Side-chain swaps in a nanobody designed against an SMI1/KNR4 family protein

The target, an SMI1/KNR4 family protein from Hymenobacteraceae, had this sequence: MEILERLKNLSQPVPNPPPLPTAMDVKNAEEKLVVKFPPSYVKYQLDYSNLFFGTFEPYQLFEDGSYADLINSVKEARESGLPNHLLPFLEDNGDYFCFDLTSTPPEYEIKFWSHNGTSNEKWVNFLEWVEKCWIDEHV

The starting nanobody had this sequence: QVQLQESGGGLVQAGGSLRLSCAASGNVVFIKNTGWYRQAPGKEREFVAGIGFRSTNYADSVKGRFTISRDNAKNTVYLQMNSLKPEDTAVYYCAARLLGEAPAYWGQGTQVTVSS

Predicted complex (target, then binder):
């Protein structure tokens, strides 16, 4: 059983769920950001990014008036001081969970970055972060 | 939808302390973050402190003096305000942002007055 299927089984309905992105939306975002997304994150985006569980709301790949999108959110994060080697995929109250682009592709390590500099937490890849941080800590 | 009720405001001398509470009811399981804002007469509302799942953040003007915390069993967020200054005088509001909703929900506010 995949970790993303576990997330799906735990998810809660919301009134206006976002649509899923297309493969073209993924390609467009990669081109704009000059990055190759981790395969597990692409899978999440294509098939699971309309799911809600706990308190986390990862960025959407396209603009949707109700939800934060990745492209504009990266720009805002850079303006707030997030280093260029960290690619954020989720905001937690003005701090960020990020792919560490200096780590080993294609999956990259996950880092939590705080304006306060108080955390050195990391996860070995996106799926571990989904399991350990998103799922297990929201019980 | 959620309802937010602030409490704990009052009159205090400079250098003193107050603890504000923001009790949430309603669809509280959907709250992704809660924050404190303040508005002094004739000024715009400004961010004071916020708390998310793992994050706490503070305005520069209150860092080291104010502490935000949460008691999940009571669905209540607190603002501990120490070393208060007359410049901290304002109406303090709590606000919560919910999953899948753009507008924040606001409480009605509680007055904090710091005398010299």
């Amino acid at each position: 059983m995949e970790i993303l299927e576990r997330l799906k089984n735990l998810s809660q309905p919301v009134p206006n769920p976002p649509p899923l992105p297309t493969a073209m939306d993924v390609k467009n975002a990669e081109e704009k950001l000059v990055v190759k997304f981790p395969p597990s994150y692409v899978k999440y985006q294509l098939d699971y990014s309309n799911l809600f569980f706990g308190t986390f709301e990862p960025y959407q790949l396209f603009e949707d008036g109700s939800y934060a999108d990745l492209i504009n959110s990266v720009k805002e994060a850079r303006e707030s001081g997030l280093p260029n080697h960290l690619l954020p995929f989720l905001e937690d109250n003005g701090d960020y969970f990020c792919f560490d682009l200096t780590s080993t592709p294609p999956e990259y390590e996950i880092k939590f970055w705080s304006h306060n500099g108080t955390s050195n937490e990391k996860w070995v890849n996106f799926l571990e972060w989904v399991e350990k941080c998103w799922i297990d800590e929201h019980v | 939808q959620v309802q937010l009720q602030e409490s704990g405001g009052g009159l205090v001398q400079a250098g003193g302390s107050l603890r504000l509470s923001c009790a949430a009811s309603g669809n509280v399981v959907f709250i992704k973050n809660t924050g404190w804002y303040r508005q002094a007469p004739g000024k715009e509302r400004e961010f004071v402190a916020g708390i998310g799942f793992r994050s706490t953040n503070y305005a520069d003007s209150v860092k080291g003096r104010f502490t935000i915390s949460r008691d999940n069993a009571k669905n209540t967020v607190y603002l501990q305000m120490n070393s208060l200054k007359p410049e901290d005088t304002a109406v303090y509001y709590c606000a919560a942002r919910l999953l899948g909703e753009a507008p924040a929900y606001w409480g009605q506010g509680t007055q904090v007055t710091v005398s010299s």

The site combined the target's strand residues Asp92, Asp95, Phe97 and Phe112, helix residues Glu137 and His138, and loops bearing Phe52, Thr55, Glu57, Asn93 and Glu121. The nanobody's CDR2 lay against the Asp92 region, while CDR1 and CDR3 met the loop around Glu57. Numbering is sequential along each chain, not by an antibody scheme.

All structures and outcomes here were predicted by computer, not measured, and real binding may differ. Each step made one or more swaps in the best nanobody so far, called the parent sequence.

The first swap was R54K in CDR2, and its predicted effect on binding was positive. The binder's Arg54 had rested against the target's Phe97, Phe112 and Glu121, forming salt bridges with Glu121 and Glu137. Lysine preserved all this and also reached the target's Trp123. Its slimmer tip may have fitted more easily among the rings while still supplying a positive charge. Lys54 was carried forward.

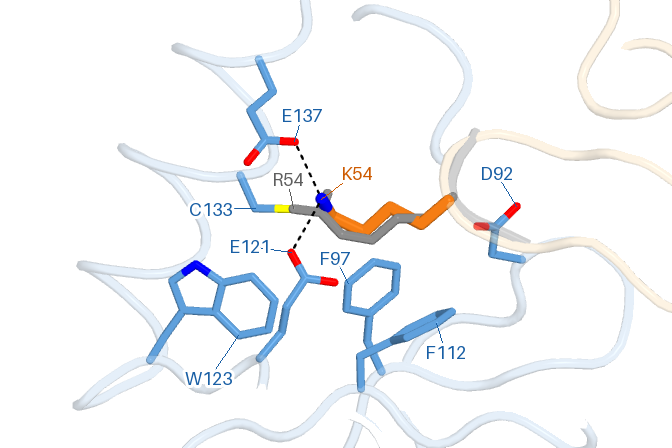
R54K is shown with the target's Phe97, Phe112, Glu121, Trp123 and Glu137, with the old side chain gray, the new one orange and target residues blue. The close-ups each come from a single predicted structure, whose polar contacts are dashed; the text follows the consensus of the predictions, so the two can differ.

The next step examined I31V, F53H and G100M, which together enhanced predicted binding. The binder's His53 retained phenylalanine's packing on the target's Phe56, Glu137 and His138, and added hydrogen bonds to the latter two, as a ring containing nitrogen can. Met100 placed a hydrophobic chain against the target's Val14, Phe52 and Tyr67, where glycine had none to offer. Position 31 still only grazed the target's Thr55. Either gain could have helped, and all three swaps joined the parent sequence.

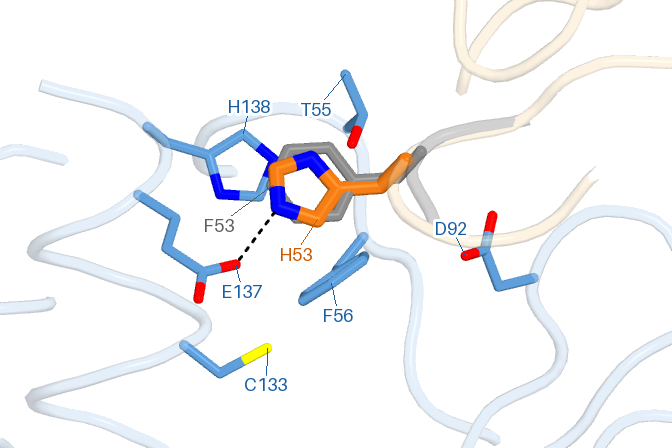
F53H is shown with the target's Phe56, Asp92, Glu137 and His138.

Modelling placed H53I, K54R and M100R far below the parent sequence. No reliable bound arrangement emerged. Isoleucine could not make the side-chain hydrogen bonds of the binder's His53, and Arg100 brought charge to a position that had faced hydrophobic target residues, but neither could be singled out.

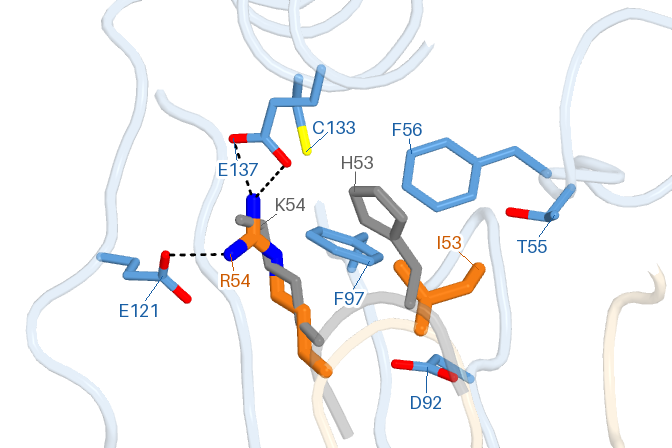
K54R and H53I are shown with the target's Phe56, Asp92, Phe97, Glu121 and Glu137.

For V29A in CDR1, the predicted call was no real difference. Valine had only brushed the target's Gly54, and alanine brushed Gly54 and Gln12, so there was probably little to lose at this edge. The parent sequence kept Val29.

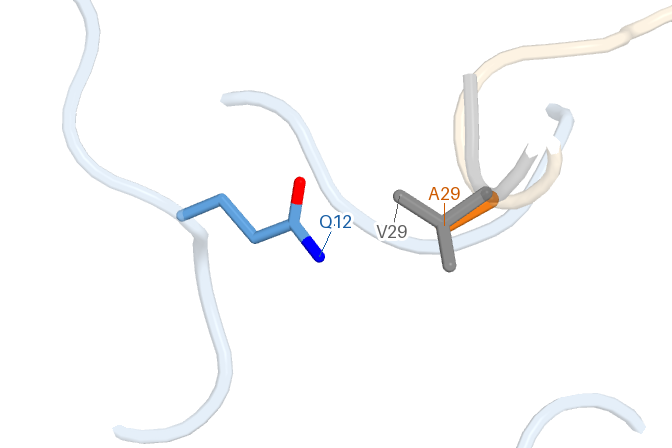
V29A is shown with the target's Gln12.

The short version for G52R, N57S and L99M was much worse predicted binding, and the variant was dropped. The model could not place it with confidence. The binder's Gly52 had sat beside the target's Asp92 and Asn93, perhaps leaving no room for arginine. Its Asn57 had hydrogen-bonded to the target's Asn93 and Asn116, which the shorter serine might not reach. Leu99 had lain against the target's Glu57.

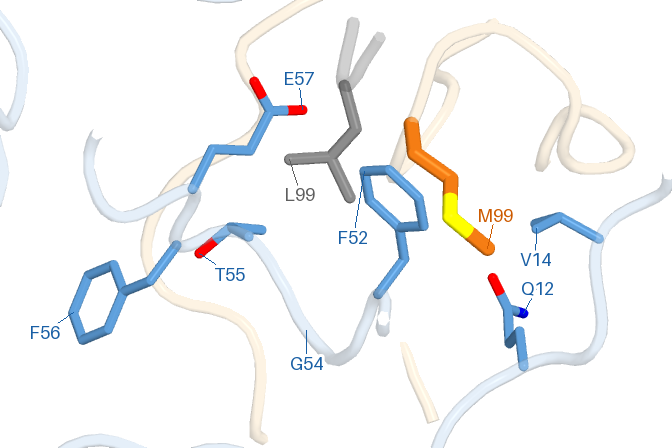
L99M is shown with the target's Val14, Phe52, Thr55 and Glu57.

With V29F, V31I and K32R, all in CDR1, predicted affinity fell sharply. The binder's Phe29 made new contact with the target's Gln12 and Phe53, Arg32 maintained the salt bridge to the target's Glu57, and position 31 remained marginal. These contacts did not explain the fall, a reminder that more packing need not make a better design. The swaps were discarded.

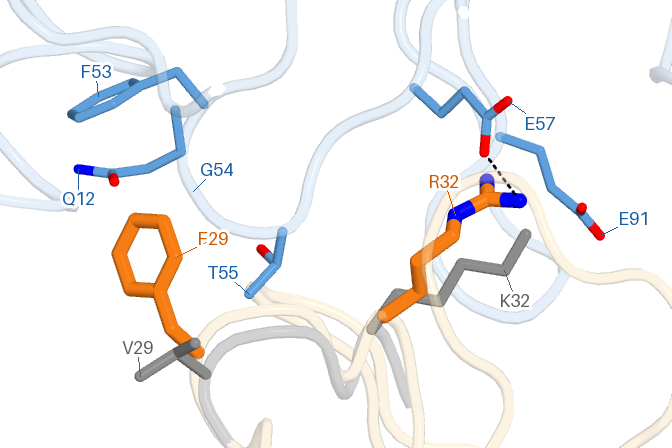
K32R and V29F are shown with the target's Gln12, Phe53, Gly54 and Glu57.

The predicted effect of S55R, N57S and L99S was strongly negative, and no trustworthy complex was found. The binder's Ser55 had been tucked against the target's Asp92, Asn93 and Asp95, hydrogen-bonding to each. Arginine's charge might seem to suit those acids, but its bulk probably did not. The two new serines also shortened contacting side chains, so the cause stayed uncertain. The parent sequence stood.

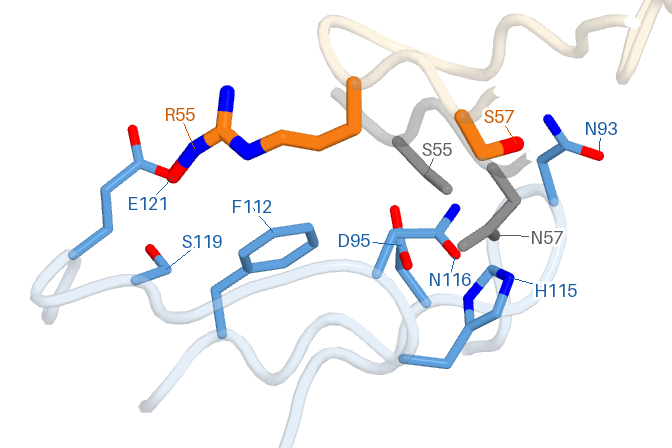
S55R and N57S are shown with the target's Asn93, Asp95 and Asn116.

Next came T56M in CDR2 with E101N and A102P in CDR3, and predicted binding was enhanced. Position 56 kept its backbone hydrogen bond to the target's Asn116. Positions 101 and 102 had made no lasting contact, and Asn101 now just skimmed the target's Ser66, while the binder's Leu99 gained packing on the target's Phe52. Proline may have stiffened the loop, or losing a negative charge may have helped near an acidic target. All three swaps were carried forward.

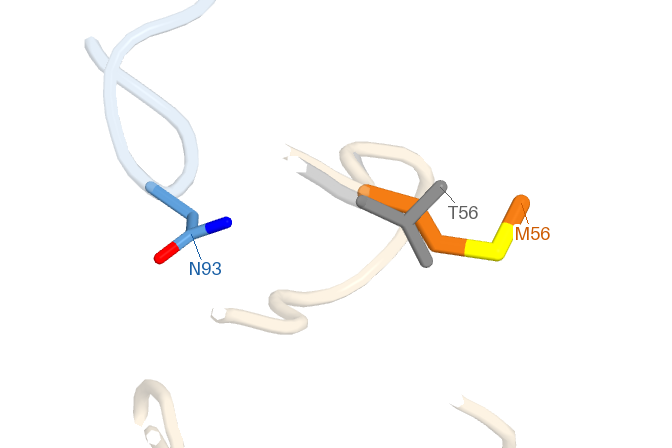
T56M is shown with the target's Asn93.

Tested alone, K54R came out below the parent sequence in predicted binding. Arginine kept both salt bridges and touched the target's Trp123, but lost lysine's packing on Glu121 and Cys133. The binder's Lys32 also lost contact with the target's Thr55. With the charge unchanged, shape seemed to be why lysine was preferred, and it stayed.

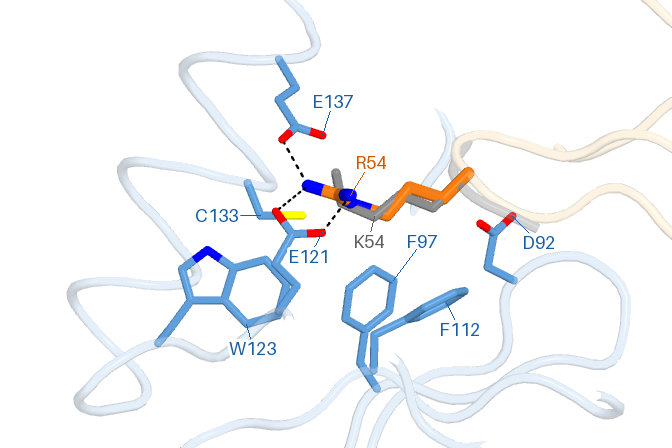
K54R is shown with the target's Phe97, Glu121, Trp123, Cys133 and Glu137.

For K32P, H53Y and L99D, the predicted call was far worse, with no dependable binding geometry. Proline removed the charge that had paired with the target's Glu57, and aspartate put a like charge where leucine had touched that same glutamate. Tyrosine may also have been too large to replace the binder's His53. None was kept.

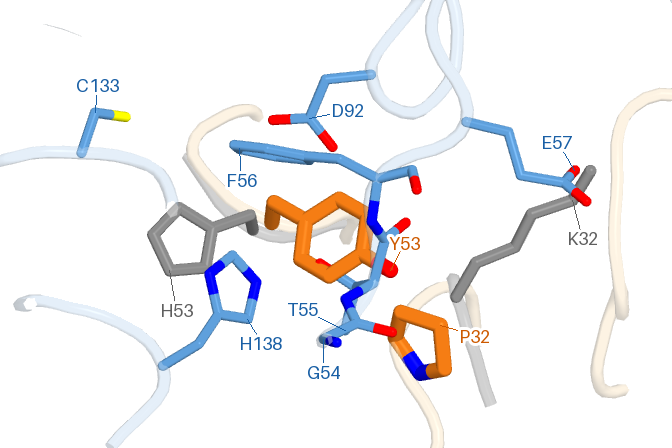
H53Y and K32P are shown with the target's Thr55, Phe56, Glu57 and His138, with the variant laid onto the earlier design's pose.

In short, F30L, H53F and S55T meant much poorer predicted binding, and they were set aside. The variant could not be docked convincingly. The binder's Phe30 had leaned on the target's Gln12, Phe53 lacked histidine's polar ring atoms, and threonine's extra methyl group may have crowded the target's Asp92 to Asp95 stretch. Even conservative swaps could be costly in combination.

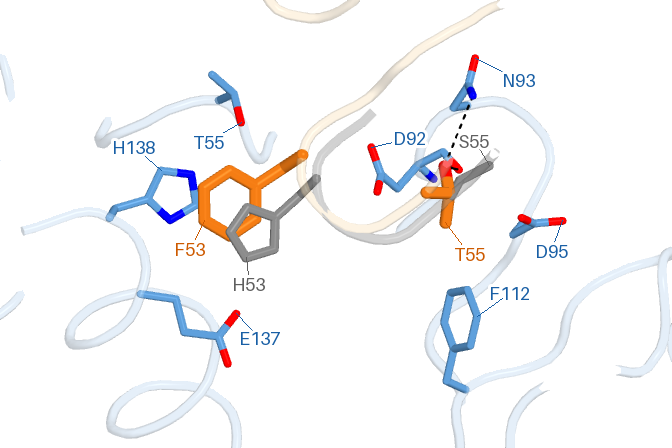
H53F and S55T are shown with the target's Asp92, Asn93, Asp95, Glu137 and His138.

With V29I, F30L and G50N, predicted affinity dropped steeply. The binder's Ile29 gained packing on the target's Gln12 and Phe53, Leu30 reached the target's Val14, and Asn50 bonded to the target's Asn93 through its side chain instead of its backbone. Meanwhile the binder's Lys32, Asn33 and Lys54 lost packing on the target's Thr55, Asn93 and Cys133, respectively. The local gains may have disturbed the wider fit, and the parent sequence was retained.

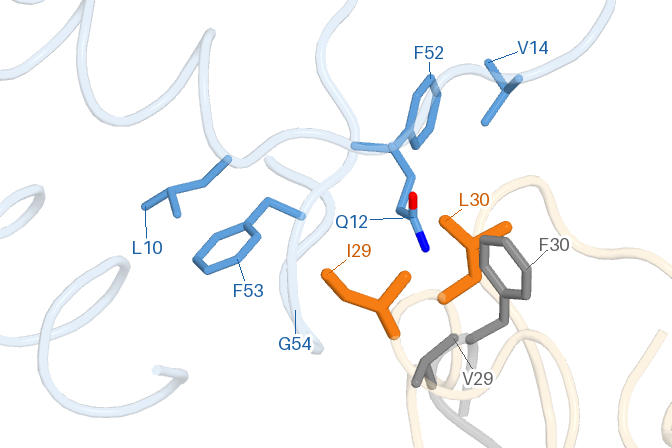
F30L and V29I are shown with the target's Gln12, Val14, Phe53 and Gly54.

H53F, K54R and M56T restored three starting residues in CDR2, and their predicted effect was strongly negative. Position 53 lost its hydrogen bonds to the target's Glu137 and His138, position 54 lost contact with the target's Cys133, and position 56 bonded as before. The drop exceeded that of K54R alone, suggesting that His53, Met56 or both mattered too. The parent sequence was unchanged.

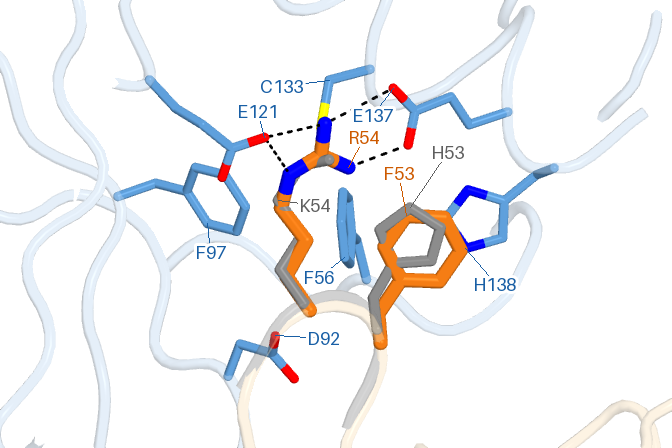
K54R and H53F are shown with the target's Phe56, Glu121, Cys133, Glu137 and His138.

The following step examined N33K in CDR1, which diminished predicted binding. Like asparagine, lysine lay against the target's Asn93, but it found no salt bridge, and the binder's Leu99 lost contact with the target's Phe52. The longer, charged chain apparently cost fit for no return, so Asn33 remained.

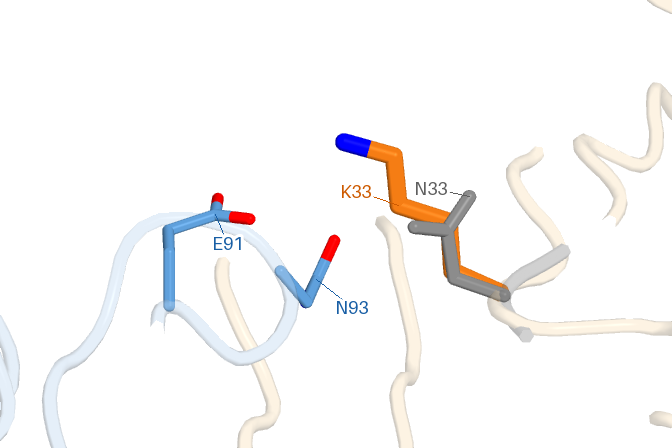
N33K is shown with the target's Glu91 and Asn93.

Modelling put V29L, H53R and N57S well beneath the parent sequence. The nanobody shifted on the target, bringing Leu29 to the target's His138. Arg53 formed salt bridges with the target's Glu121 and Glu137, but Ser57 lost asparagine's hydrogen bonds to the target's Asn93, Asp95 and Asn116. The binder's Lys32 also lost its salt bridge to the target's Glu57. The new charge pairs seemingly could not repay these losses, and the variant was dropped.

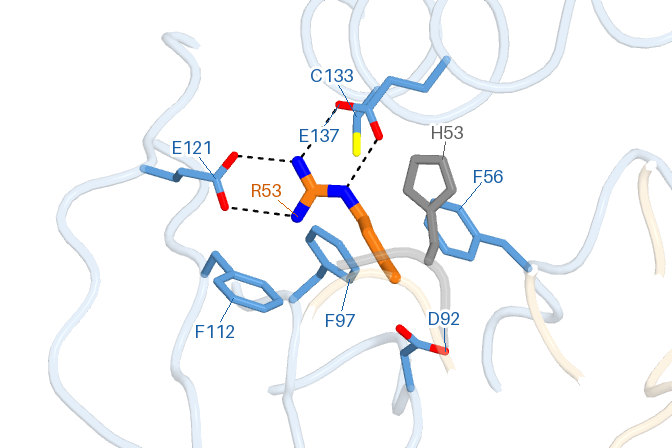
H53R is shown with the target's Phe56, Phe97, Glu121 and Glu137.

For I51V, K54I and L99R, the predicted call was far worse, without a credible bound structure. The binder's Ile51 had scarcely met the target's Asn93. More plausibly, isoleucine at 54 left the target's Glu121 and Glu137 without their partner, or Arg99 suited the target's Phe52 poorly. These swaps were not adopted.

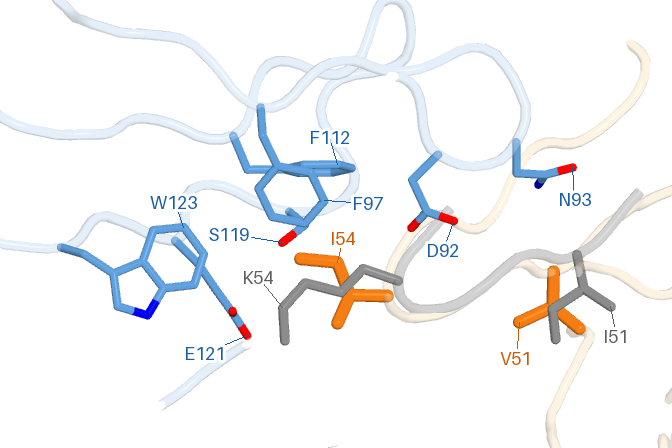
K54I and I51V are shown with the target's Asn93, Phe97, Phe112, Glu121 and Trp123.

The best design overall carried I31V, F53H, R54K, T56M, G100M, E101N and A102P. It had a confidently modelled interface and far better predicted binding than the start, with this sequence: QVQLQESGGGLVQAGGSLRLSCAASGNVVFVKNTGWYRQAPGKEREFVAGIGHKSMNYADSVKGRFTISRDNAKNTVYLQMNSLKPEDTAVYYCAARLLMNPPAYWGQGTQVTVSS

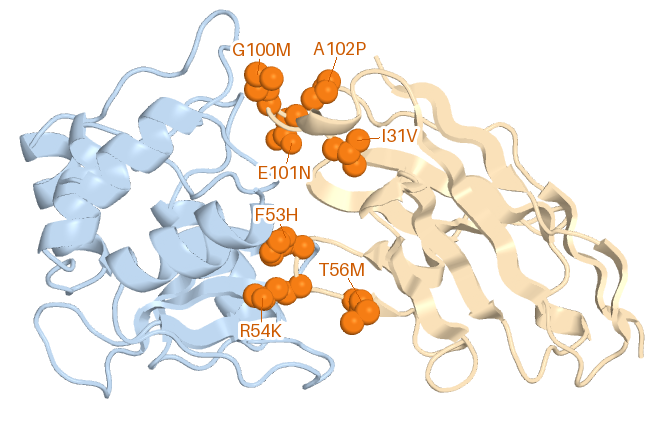
The whole final complex is shown with the target pale blue, the binder pale orange and the side chains that differ from the start as orange spheres.

For this target, the predictions favor an interface centered on the binder's CDR2. The clearest preference is lysine over arginine at 54, lying among the target's aromatic rings and pairing with Glu121 and Glu137. Evidence from combined swaps points to histidine at 53 for the target's Glu137 and His138, and to a small serine at 55 and asparagine at 57 for the polar surface around the target's Asn93 and Asp95. On the flank, the favored binder has Lys32 facing the target's Glu57, a neutral Asn33, and hydrophobic Leu99 and Met100 against the target's Phe52. Met56, Asn101 and Pro102 helped as a group.

The predictions discourage extra bulk at binder positions 50, 52 and 55, charge at 99 and 100, and larger side chains at 29, though these were only tested alongside other swaps. They also discourage lysine at 33, and any new contact bought at the expense of the existing fit.